The target was 3-phospho-D-glycerate guanylyltransferase from a Rhizobiaceae bacterium.

Target sequence: MHILIPVKQLDRGKSRLAGVLDSKARKALCRFLLDRTLRLVHGLEWRLVTADEQLLEEFGERAIADHRGDLNGALEDTIEALGEPYMILPTDLPLATKDAVAAMVASGPVAIAPDRRGEGTNALVVQKPELMRLHFGTDSFKLHCVEARSHGTEPVILTDPKLAFDLDLPQDYRAWMAVPEAEAWRRELKRLRDQDAAQTL

Starting antibody Fv, numbered sequentially along each chain: VH: EVQLAESGGGLVQPGGSLRLSCAASGFTLSKANMHWVRQVTGNGLEWVSTIYRSGKAYYSDSVKGRFTVSRENAKNALFLQINGLRAGDTAVYYCARNEDIGRVTLDLWGRGTLVTVSS VL: DIQMTQSPSSLSASLGDRVTITCRASQTIVKYLNWYQQKPGKAPKLLIYGASSLQIGVPSRFSGSGSGTDFTLTISSLQPEDFATYYCQQGIPGRPVTFGQGTRLEIK

The two are predicted to dock like this:
């Protein structure tokens, strides 16, 4: 089982949070979420898939370049070369736990964790690469279900609230900031803002 | 003792067929992405075909429809069926290994097998 | 397809010389560039991968540099065994593999 972690360029991530976080804070949040996700998969086989040149340098062989600028295409190229069971685990699941990830990794032959609206795909496990073609984007939950069924497989749907919560819009951020699980980020954000205040004085 | 060894080349008439083999030793062939590359004498290298670990196969436009790459995991061997041979297919055929899933690096090559197409 | 253009196509040099061979890609390949050495009658041998990483067993007089579209192979002090043809190759996953046309290095 290989865990593929798609990561946007850190300075371009979470653009829809511009109304609640400045660009420095958004970059820090993207890095925080990446580091959190890596802790969830610690001890497992994982690779980043990214166009961010600094991450490619930092993570070496653990990072694979997205040269296409096309998330589905870059992931599928990797899956073809890999030829093994895989999970797609994005970094924007701030409530995800090790236990939730482990339960999903053990699911199959196709397992899908939808978003809260039942529209998108927050995580995907495929035990045989031939059972799926990737459709991340608009209506991806329905499209992934249709794809699995077209190969004679009924997908396992994982409705765990810890996997269903994706951090995308300002209301998601406010909801997350109100729960205990965001305490580490609240401390990091305070540290960052204290750093800026000291530089002004 | 990590090696690749090609065989099955020879002299064939236009329109003929050959089955090239590539035997792997010292590693598991199905754990690598495998490639066929050919070289006309005195000329450069031309990619022919790839078979990924997934089993998905790709071909250069010059051979698509005529060549078929396959592997037999029980034999730890790679094969290239080459049909409808033309004078332009005369070359040394190499098999080559790529173990990295993040890039295509051909770190192990066989000795090559010569295919000669003559009228 | 990504076209790879090597320069020069042939080169004569004396023992001990510093030799440089260049490779240009028709579009950016980041650092997905490999260099191979091929001696007459032999299979190609990987020298450098990832533009600048030296393959195990390759002498330290070989080095590679570059990123994006322009790449260089350097032999710092030419030895008799370095008489060969050199190829660059782009290694971007999910694209057809392409090689440069080769550079023949002859000892003067």
């Amino acid at each position: 089982m290989h865990i593929l972690i798609p990561v946007k360029q850190l300075d371009r991530g979470k653009s829809r949070l511009a109304g609640v976080l400045d660009s420095k804070a958004r970059k820090a949040l993207c890095r925080f979420l990446l580091d959190r996700t890596l802790r969830l998969v610690h001890g497992l086989e994982w690779r980043l898939v990214t166009a961010d040149e600094q991450l490619l340098e930092e993570f070496g062989e653990r990072a694979i370049a997205d040269h296409r600028g096309d998330l589905n295409g870059a992931l599928e190229d990797t899956i073809e070369a890999l030829g093994e069971p895989y999970m797609i685990l994005p970094t924007d699941l701030p409530l995800a736990t090790k236990d939730a990830v482990a339960a999903m990794v053990a699911s199959g032959p196709v397992a899908i964790a939808p978003d809260r609206r039942g529209e998108g795909t927050n995580a995907l496990v495929v035990q045989k690469p031939e059972l799926m073609r990737l459709h991340f984007g608009t209506d991806s939950f329905k499209l992934h279900c249709v794809e699995a069924r077209s190969h004679g497989t009924e997908p396992v749907i994982l409705t765990d609230p810890k996997l269903a919560f994706d951090l995308d819009l300002p209301q998601d951020y406010r909801a997350w900031m109100a729960v205990p699980e965001a305490e580490a980020w609240r401390r990091e954000l305070k540290r960052l803002r204290d750093q800026d205040a000291a530089q002004t004085l | 003792e990590v090696q690749l060894a090609e065989s099955g080349g020879g002299l064939v008439q236009p329109g003929g067929s050959l089955r090239l083999s590539c035997a792997a030793s010292g590693f598991t062939l199905s754990k690598a992405n495998m490639h066929w590359v050919r070289q006309v004498t005195g000329n450069g290298l031309e990619w022919v075909s790839t078979i990924y670990r997934s089993g998905k196969a790709y071909y250069s436009d010059s051979v698509k429809g005529r060549f078929t790459v396959s592997r037999e995991n029980a034999k730890n061997a790679l094969f290239l069926q080459i049909n409808g041979l033309r004078a332009g297919d005369t070359a040394v055929y190499y098999c080559a290994r790529n173990e990295d899933i993040g890039r295509v690096t051909l770190d192990l090559w066989g000795r090559g097998t010569l295919v000669t197409v003559s009228s | 397809d990504i076209q790879m253009t090597q320069s020069p196509s042939s080169l004569s040099a004396s023992l001990g010389d510093r030799v440089t061979i260049t490779c240009r890609a028709s579009q950016t390949i980041v650092k997905y560039l490999n260099w191979y050495q091929q001696k007459p009658g032999k299979a190609p041998k990987l020298l450098i991968y990832g533009a600048s990483s030296l393959q195990i067993g390759v002498p330290s007089r070989f080095s590679g540099s570059g990123s994006g579209t322009d790449f260089t192979l350097t032999i710092s002090s030419l030895q008799p065994e370095d008489f060969a043809t050199y190829y660059c190759q782009q290694g971007i996953p999910g694209r057809p593999v392409t090689f440069g046309q080769g550079t023949r290095l002859e000892i003067k």

All structures and outcomes here were computed by structure prediction, without experimental checks.

## Variant 1

VH Thr105Ile was paired with VL Gly94Arg. Thr105 had no steady target contact, and Gly94 only grazed target Arg68 and Asp77. With these substitutions, predicted affinity climbed, and the variant became the parent. Arg94 packed against target His67, while Ile105 made no lasting contact and VH Ile101 lost its packing on target Arg47. The longer side chain at 94 may have helped, but neither substitution was tested alone.

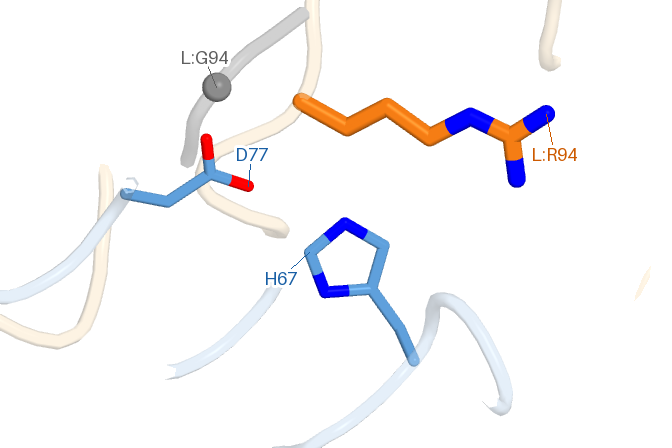
VL Gly94Arg near target His67 and Asp77, with the old residue gray, the new one orange and target residues blue. These views use one predicted model apiece and draw its polar contacts as dashes; the text follows the consensus of the predictions, so the two can differ.

## Variant 2

VH Tyr52Phe and Ser54Asn both altered CDR-H2. Tyr52 had packed on target Glu80 and Ala81, and Ser54 had rested against Glu80, hydrogen-bonding to its backbone. The variant was predicted to engage the target far less strongly than the parent did. No reliable binding mode emerged. Asparagine may have crowded the close backbone approach, though the missing tyrosine hydroxyl could also have mattered.

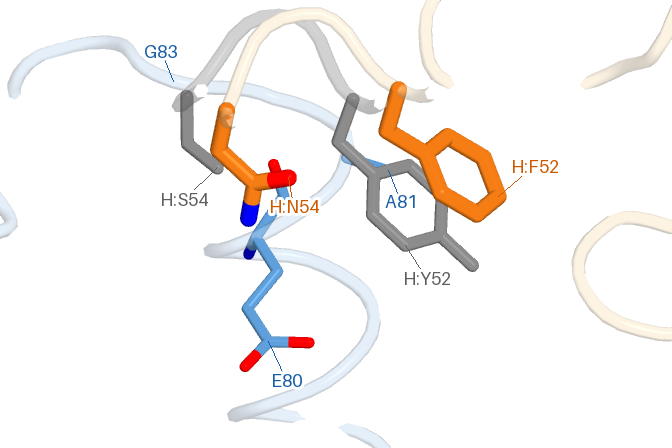
VH Tyr52Phe and Ser54Asn near target Glu80, Ala81 and Gly83.

## Variant 3

VH Arg53Met accompanied VH Ser54His. Arg53 had packed on target Ala81 and Leu82, hydrogen-bonded to the Leu82 backbone and formed a salt bridge with target Glu84. Ser54 had held target Glu80. Relative to the parent, the pair seemed to strongly disfavor complex formation, and the model could not place the antibody with confidence. Methionine lacks arginine's charge and hydrogen-bond donors, and histidine may have been too bulky.

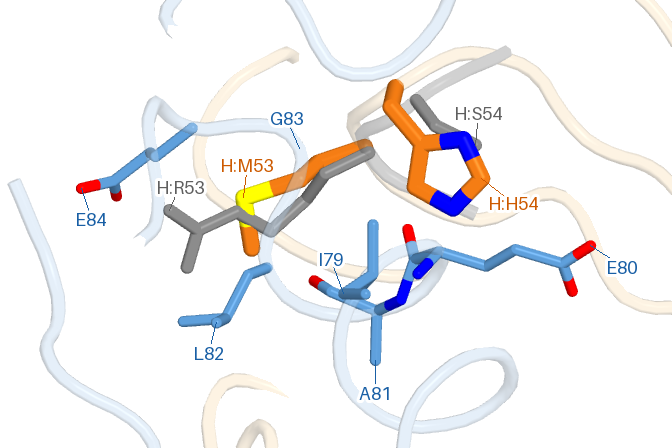
VH Arg53Met and Ser54His, overlaid on the parent's pose, near target Glu80, Leu82 and Glu84.

## Variant 4

VH Tyr52Arg and VL Tyr32Arg replaced two aromatic residues. Tyr52 had lain against target Glu80 and Ala81, while Tyr32 had packed on target Ala65 and hydrogen-bonded to its backbone. The substitutions were predicted to be highly detrimental to binding. The complex had no dependable geometry, perhaps because flexible, charged arginines covered these small alanines less well than flat rings.

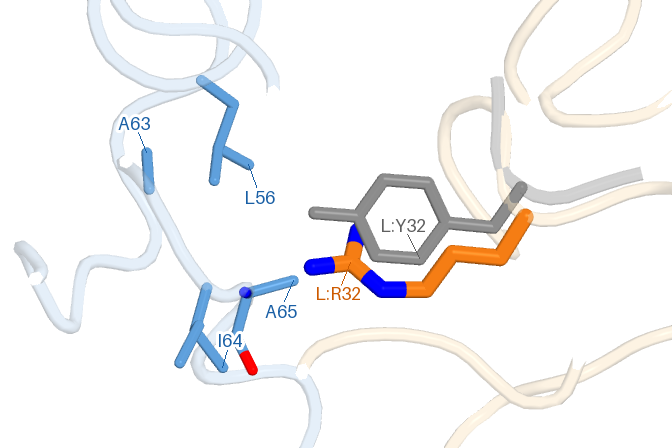
VL Tyr32Arg, overlaid on the parent's pose, near target Ala63, Ile64 and Ala65.

## Variant 5

VH Asn33Ile was combined with VH Arg53Val. Asn33 had touched target Ala81 and hydrogen-bonded to its backbone, and Arg53 had reached target Ala81, Leu82 and Glu84. Once both were replaced, the modelled interaction was severely undermined and the pose became uncertain. Neither new side chain can form hydrogen bonds, which probably suited the exposed backbone at this helix end poorly.

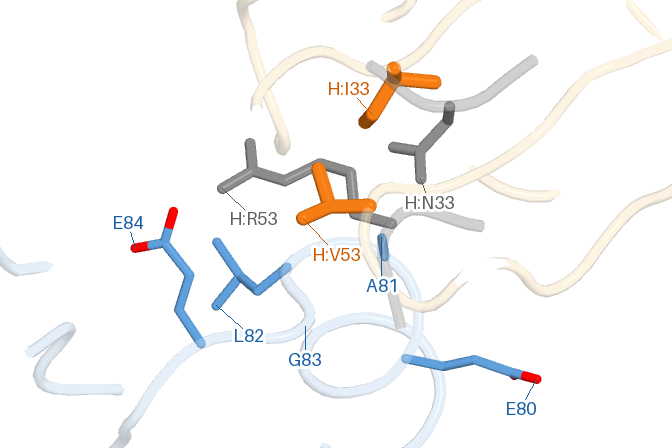
VH Asn33Ile and Arg53Val near target Ala81, Leu82 and Glu84.

## Variant 6

VL Ser53Lys came with VL Ile92Ser. Ser53 had made no persistent target contact, and Ile92 had packed on target His67. With this pair, computed affinity rose, and the variant became the parent. Ser92 still touched His67 and Lys53 found no steady partner, so the contacts did not explain the gain.

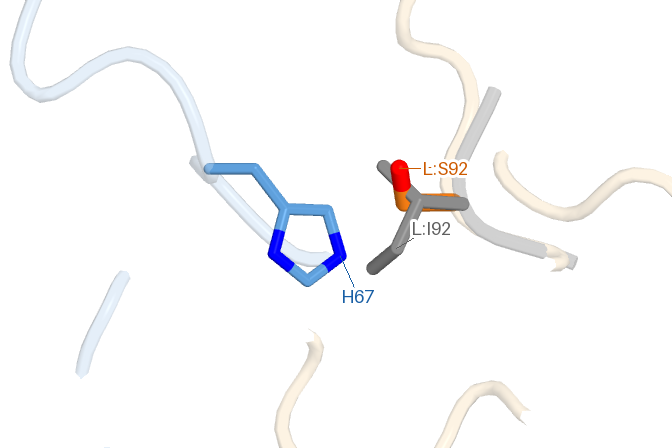
VL Ile92Ser beside target His67.

## Variant 7

VH Ile101Ser was paired with VL Ser92Pro. Ile101, in CDR-H3, had packed on target Ala81 and Leu82, and Ser92 on target His67. The variant was predicted to engage the target much more weakly than the parent did, with no trustworthy placement. Serine likely left a hydrophobic patch uncovered, and a proline next to VL Pro93 may have distorted CDR-L3.

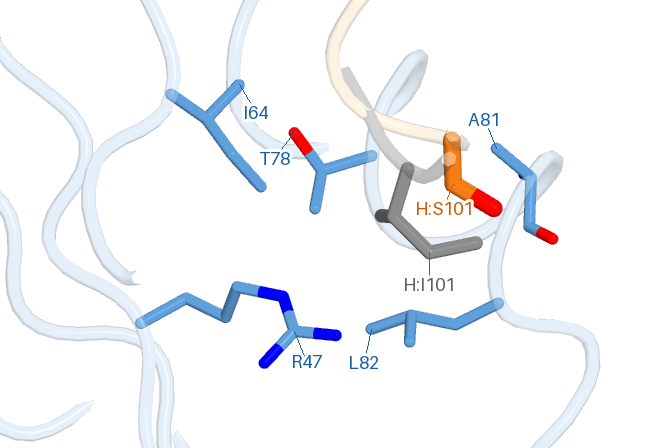
VH Ile101Ser, overlaid on the parent's pose, near target Arg47, Ala81 and Leu82.

## Variant 8

VH Arg103Ile was combined with VL Val30Gln. Arg103 had hydrogen-bonded to the backbone of target Gly60 and Ala63, and Val30 had packed on target Leu56. Relative to the parent, the substitutions seemed to disfavor complex formation in the model. Ile103 made no stable contact, Gln30 hydrogen-bonded to target His67, and VH Ile101 gained packing on target Ile64. These additions apparently did not repay the lost backbone bonds and Leu56 contact.

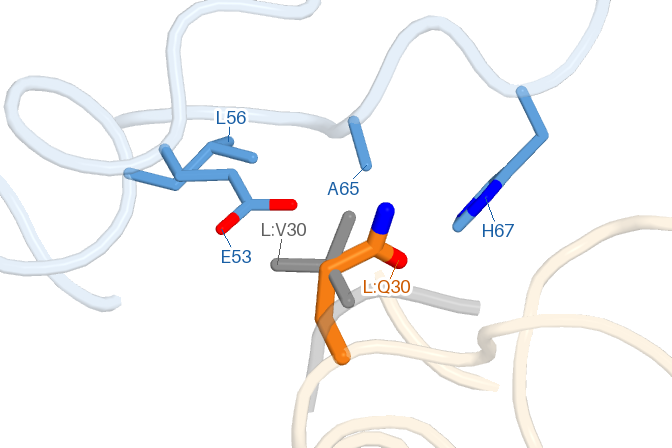
VL Val30Gln near target Glu53, Leu56 and His67.

## Variant 9

VH Arg53Gly and VL Arg94Gly removed two long side chains. Arg53 had contacted target Ala81, Leu82 and Glu84, while Arg94 had packed on target His67 and hydrogen-bonded to its backbone. The pair was predicted to be very harmful to binding, and no convincing complex formed. The starting design had docked with Gly94, making the loss of Arg53 the likelier cause.

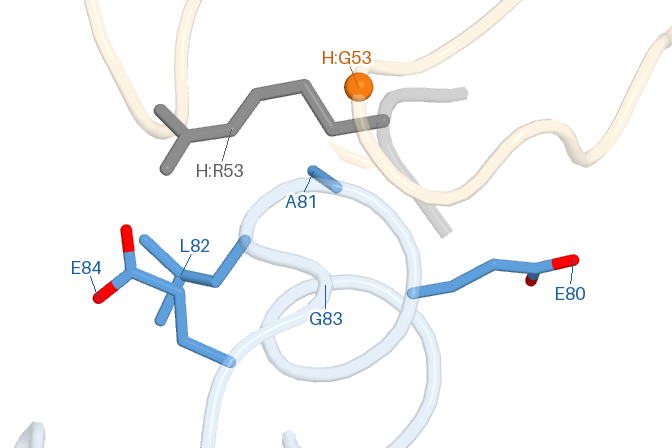
VH Arg53Gly near target Ala81, Leu82 and Glu84.

## Variant 10

VH Glu99Arg accompanied VL Pro93Phe. Glu99 had lacked a steady target contact, and Pro93 had packed on target His67. Once these were made, the predicted interaction was strengthened, and the variant became the parent. Arg99 formed a salt bridge with target Glu61, and Phe93 packed among target Ile64, His67, Asp77, Thr78 and Ala81. The charge reversal plausibly suited an acidic neighbor while the ring filled space beyond proline's reach, although their contributions were not separated.

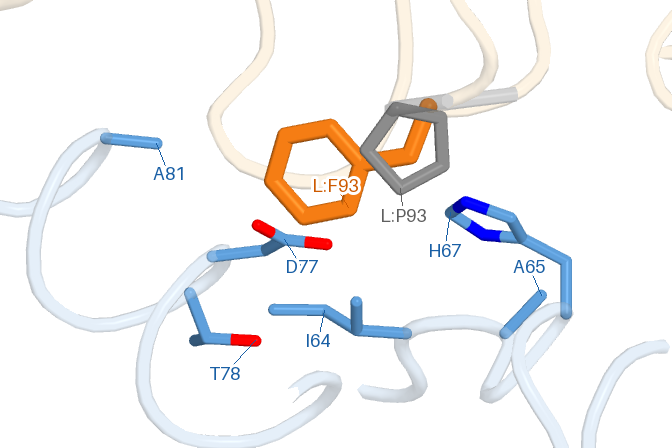
VL Pro93Phe among target Ile64, His67, Asp77, Thr78 and Ala81.

## Variant 11

VH Arg53Gly was tried with VH Asp100Leu. Arg53 had held target Leu82 and Glu84. Asp100 had formed a salt bridge with target Arg47 while lying near the like-charged target Glu61. With these substitutions, predicted affinity fell steeply, and the binding mode was unresolved. Losing both salt bridges probably outweighed any relief of repulsion from Glu61.

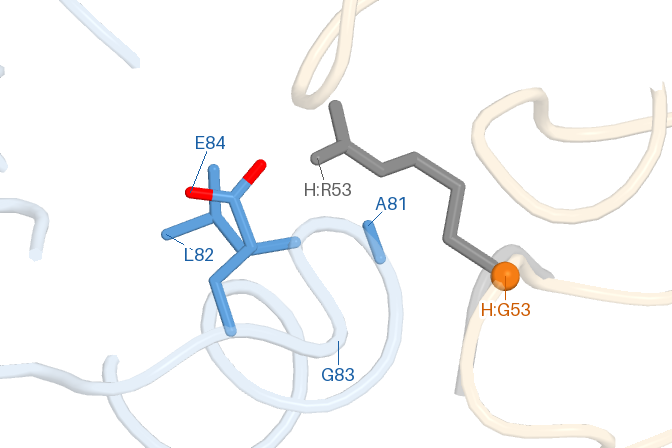
VH Arg53Gly, overlaid on the parent's pose, near target Leu82, Gly83 and Glu84.

## Variant 12

VH Ser54Arg was paired with VH Ile101Gly. Ser54 had hydrogen-bonded to the backbone of target Glu80, and Ile101 had packed on target Arg47, Ala81 and Leu82. In the model, the variant engaged the target far less strongly than the parent did and had no credible pose. Arginine may have been too large for position 54 despite the nearby acid, and glycine offered no side chain for packing.

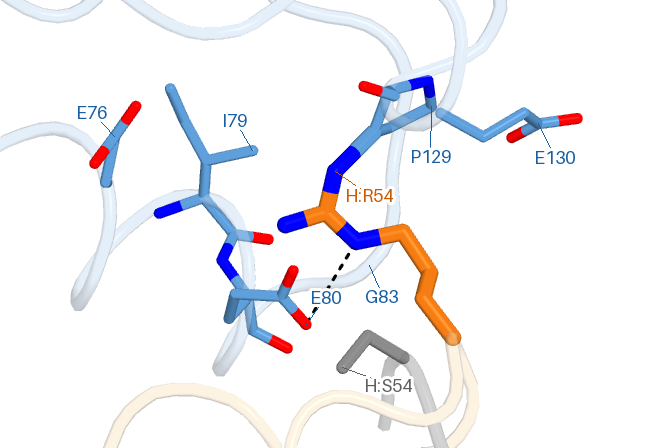
VH Ser54Arg near target Glu76, Ile79 and Glu80.

## Variant 13

VH Arg53Phe and Lys56His put rings into CDR-H2. Arg53 had bonded to target Leu82 and Glu84, and Lys56 had lain against target Glu80. Relative to the parent, the pair seemed to heavily disfavor complex formation, leaving the modelled orientation in doubt. Reduced positive charge beside these glutamates was a plausible reason.

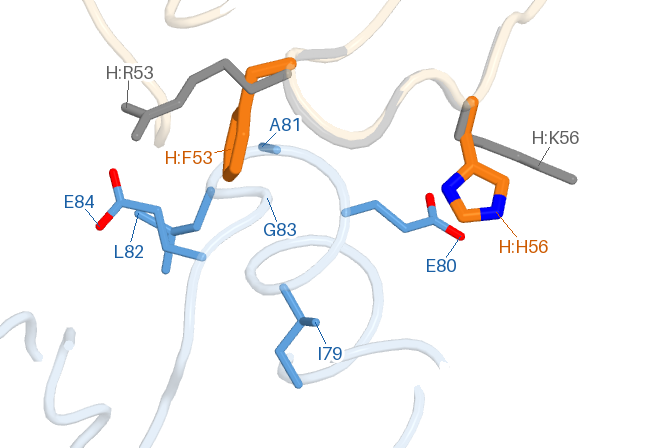
VH Arg53Phe and Lys56His, overlaid on the parent's pose, near target Glu80, Leu82 and Glu84.

## Variant 14

VL Tyr32Leu came with VL Arg94Thr. Tyr32 had packed on target Ala65, and Arg94 on target His67. The substitutions were predicted to be detrimental to binding. Leu32 only brushed Ala65 and His67, while Thr94 kept the His67 contact and VL Ser92 gained a hydrogen bond to it. VH Asn33 lost its packing on target Ala81, VH Ser54 its main-chain bond to target Glu80, and VL Phe93 its contact with target Ile64. The smaller side chains may have let the whole Fv shift.

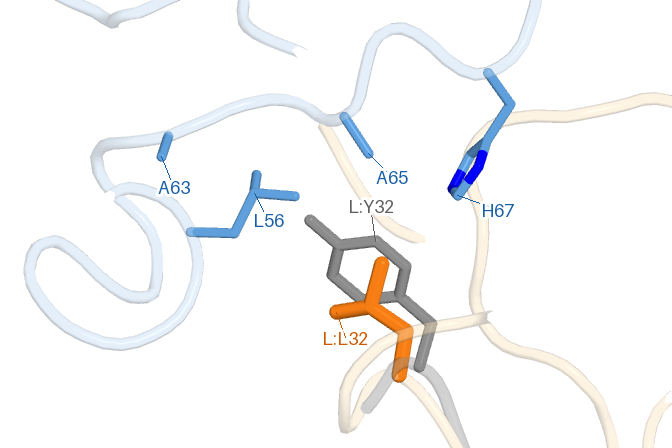
VL Tyr32Leu near target Leu56, Ala65 and His67.

## Variant 15

VH Tyr58Phe was combined with VH Arg99Trp. Tyr58 had hydrogen-bonded to target Glu80, and Arg99 had formed a salt bridge with target Glu61. Once both were changed, the computed interaction was greatly undermined. Phe58 scarcely reached Glu80, and Trp99 had no steady contact. VH Asn33 and Ile101 lost their packing on target Ala81, and VH Ser54 lost its main-chain bond to Glu80. Removing polar partners from both glutamates likely loosened the surrounding interface.

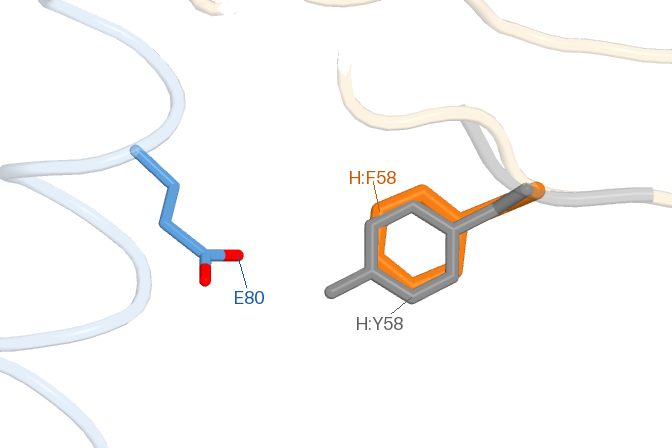
VH Tyr58Phe beside target Glu80.

## Final design and target preferences

Variant 10 was the best design, carrying VH Glu99Arg and Thr105Ile with VL Ser53Lys, Ile92Ser, Pro93Phe and Gly94Arg. Its predicted binding was far better than the starting design's, and its interface was modelled with moderate confidence.

Final sequence: VH: EVQLAESGGGLVQPGGSLRLSCAASGFTLSKANMHWVRQVTGNGLEWVSTIYRSGKAYYSDSVKGRFTVSRENAKNALFLQINGLRAGDTAVYYCARNRDIGRVILDLWGRGTLVTVSS VL: DIQMTQSPSSLSASLGDRVTITCRASQTIVKYLNWYQQKPGKAPKLLIYGASKLQIGVPSRFSGSGSGTDFTLTISSLQPEDFATYYCQQGSFRRPVTFGQGTRLEIK

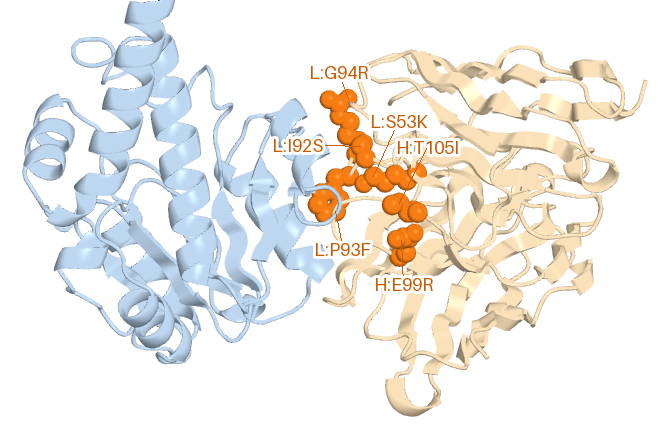
The final complex, with the target pale blue, the antibody pale orange and side chains that differ from the start as orange spheres.

Because substitutions came in pairs, preferences at single positions remained inferences. Around target Glu80 to Glu84, the predictions favored VH Asn33 and Tyr52 for packing, Arg53 for its backbone bond and salt bridge, a small Ser54, and Lys56 and the Tyr58 hydroxyl beside Glu80.

In CDR-H3, they favored Arg99 opposite target Glu61, Asp100 opposite target Arg47, hydrophobic Ile101 on target Ala81 and Leu82, and Arg103 bonding to target backbone. In VL, they favored aromatic Tyr32 on target Ala65, aromatic Phe93 between target Ile64 and the helix bearing Thr78, and Arg94 against target His67.

The modelled gains came from changing residues with few or no contacts. The predictions argued against replacing VH Arg53, enlarging VH Ser54, shrinking VH Ile101, or trading charged and hydrogen-bonding partners of the target for nonpolar side chains.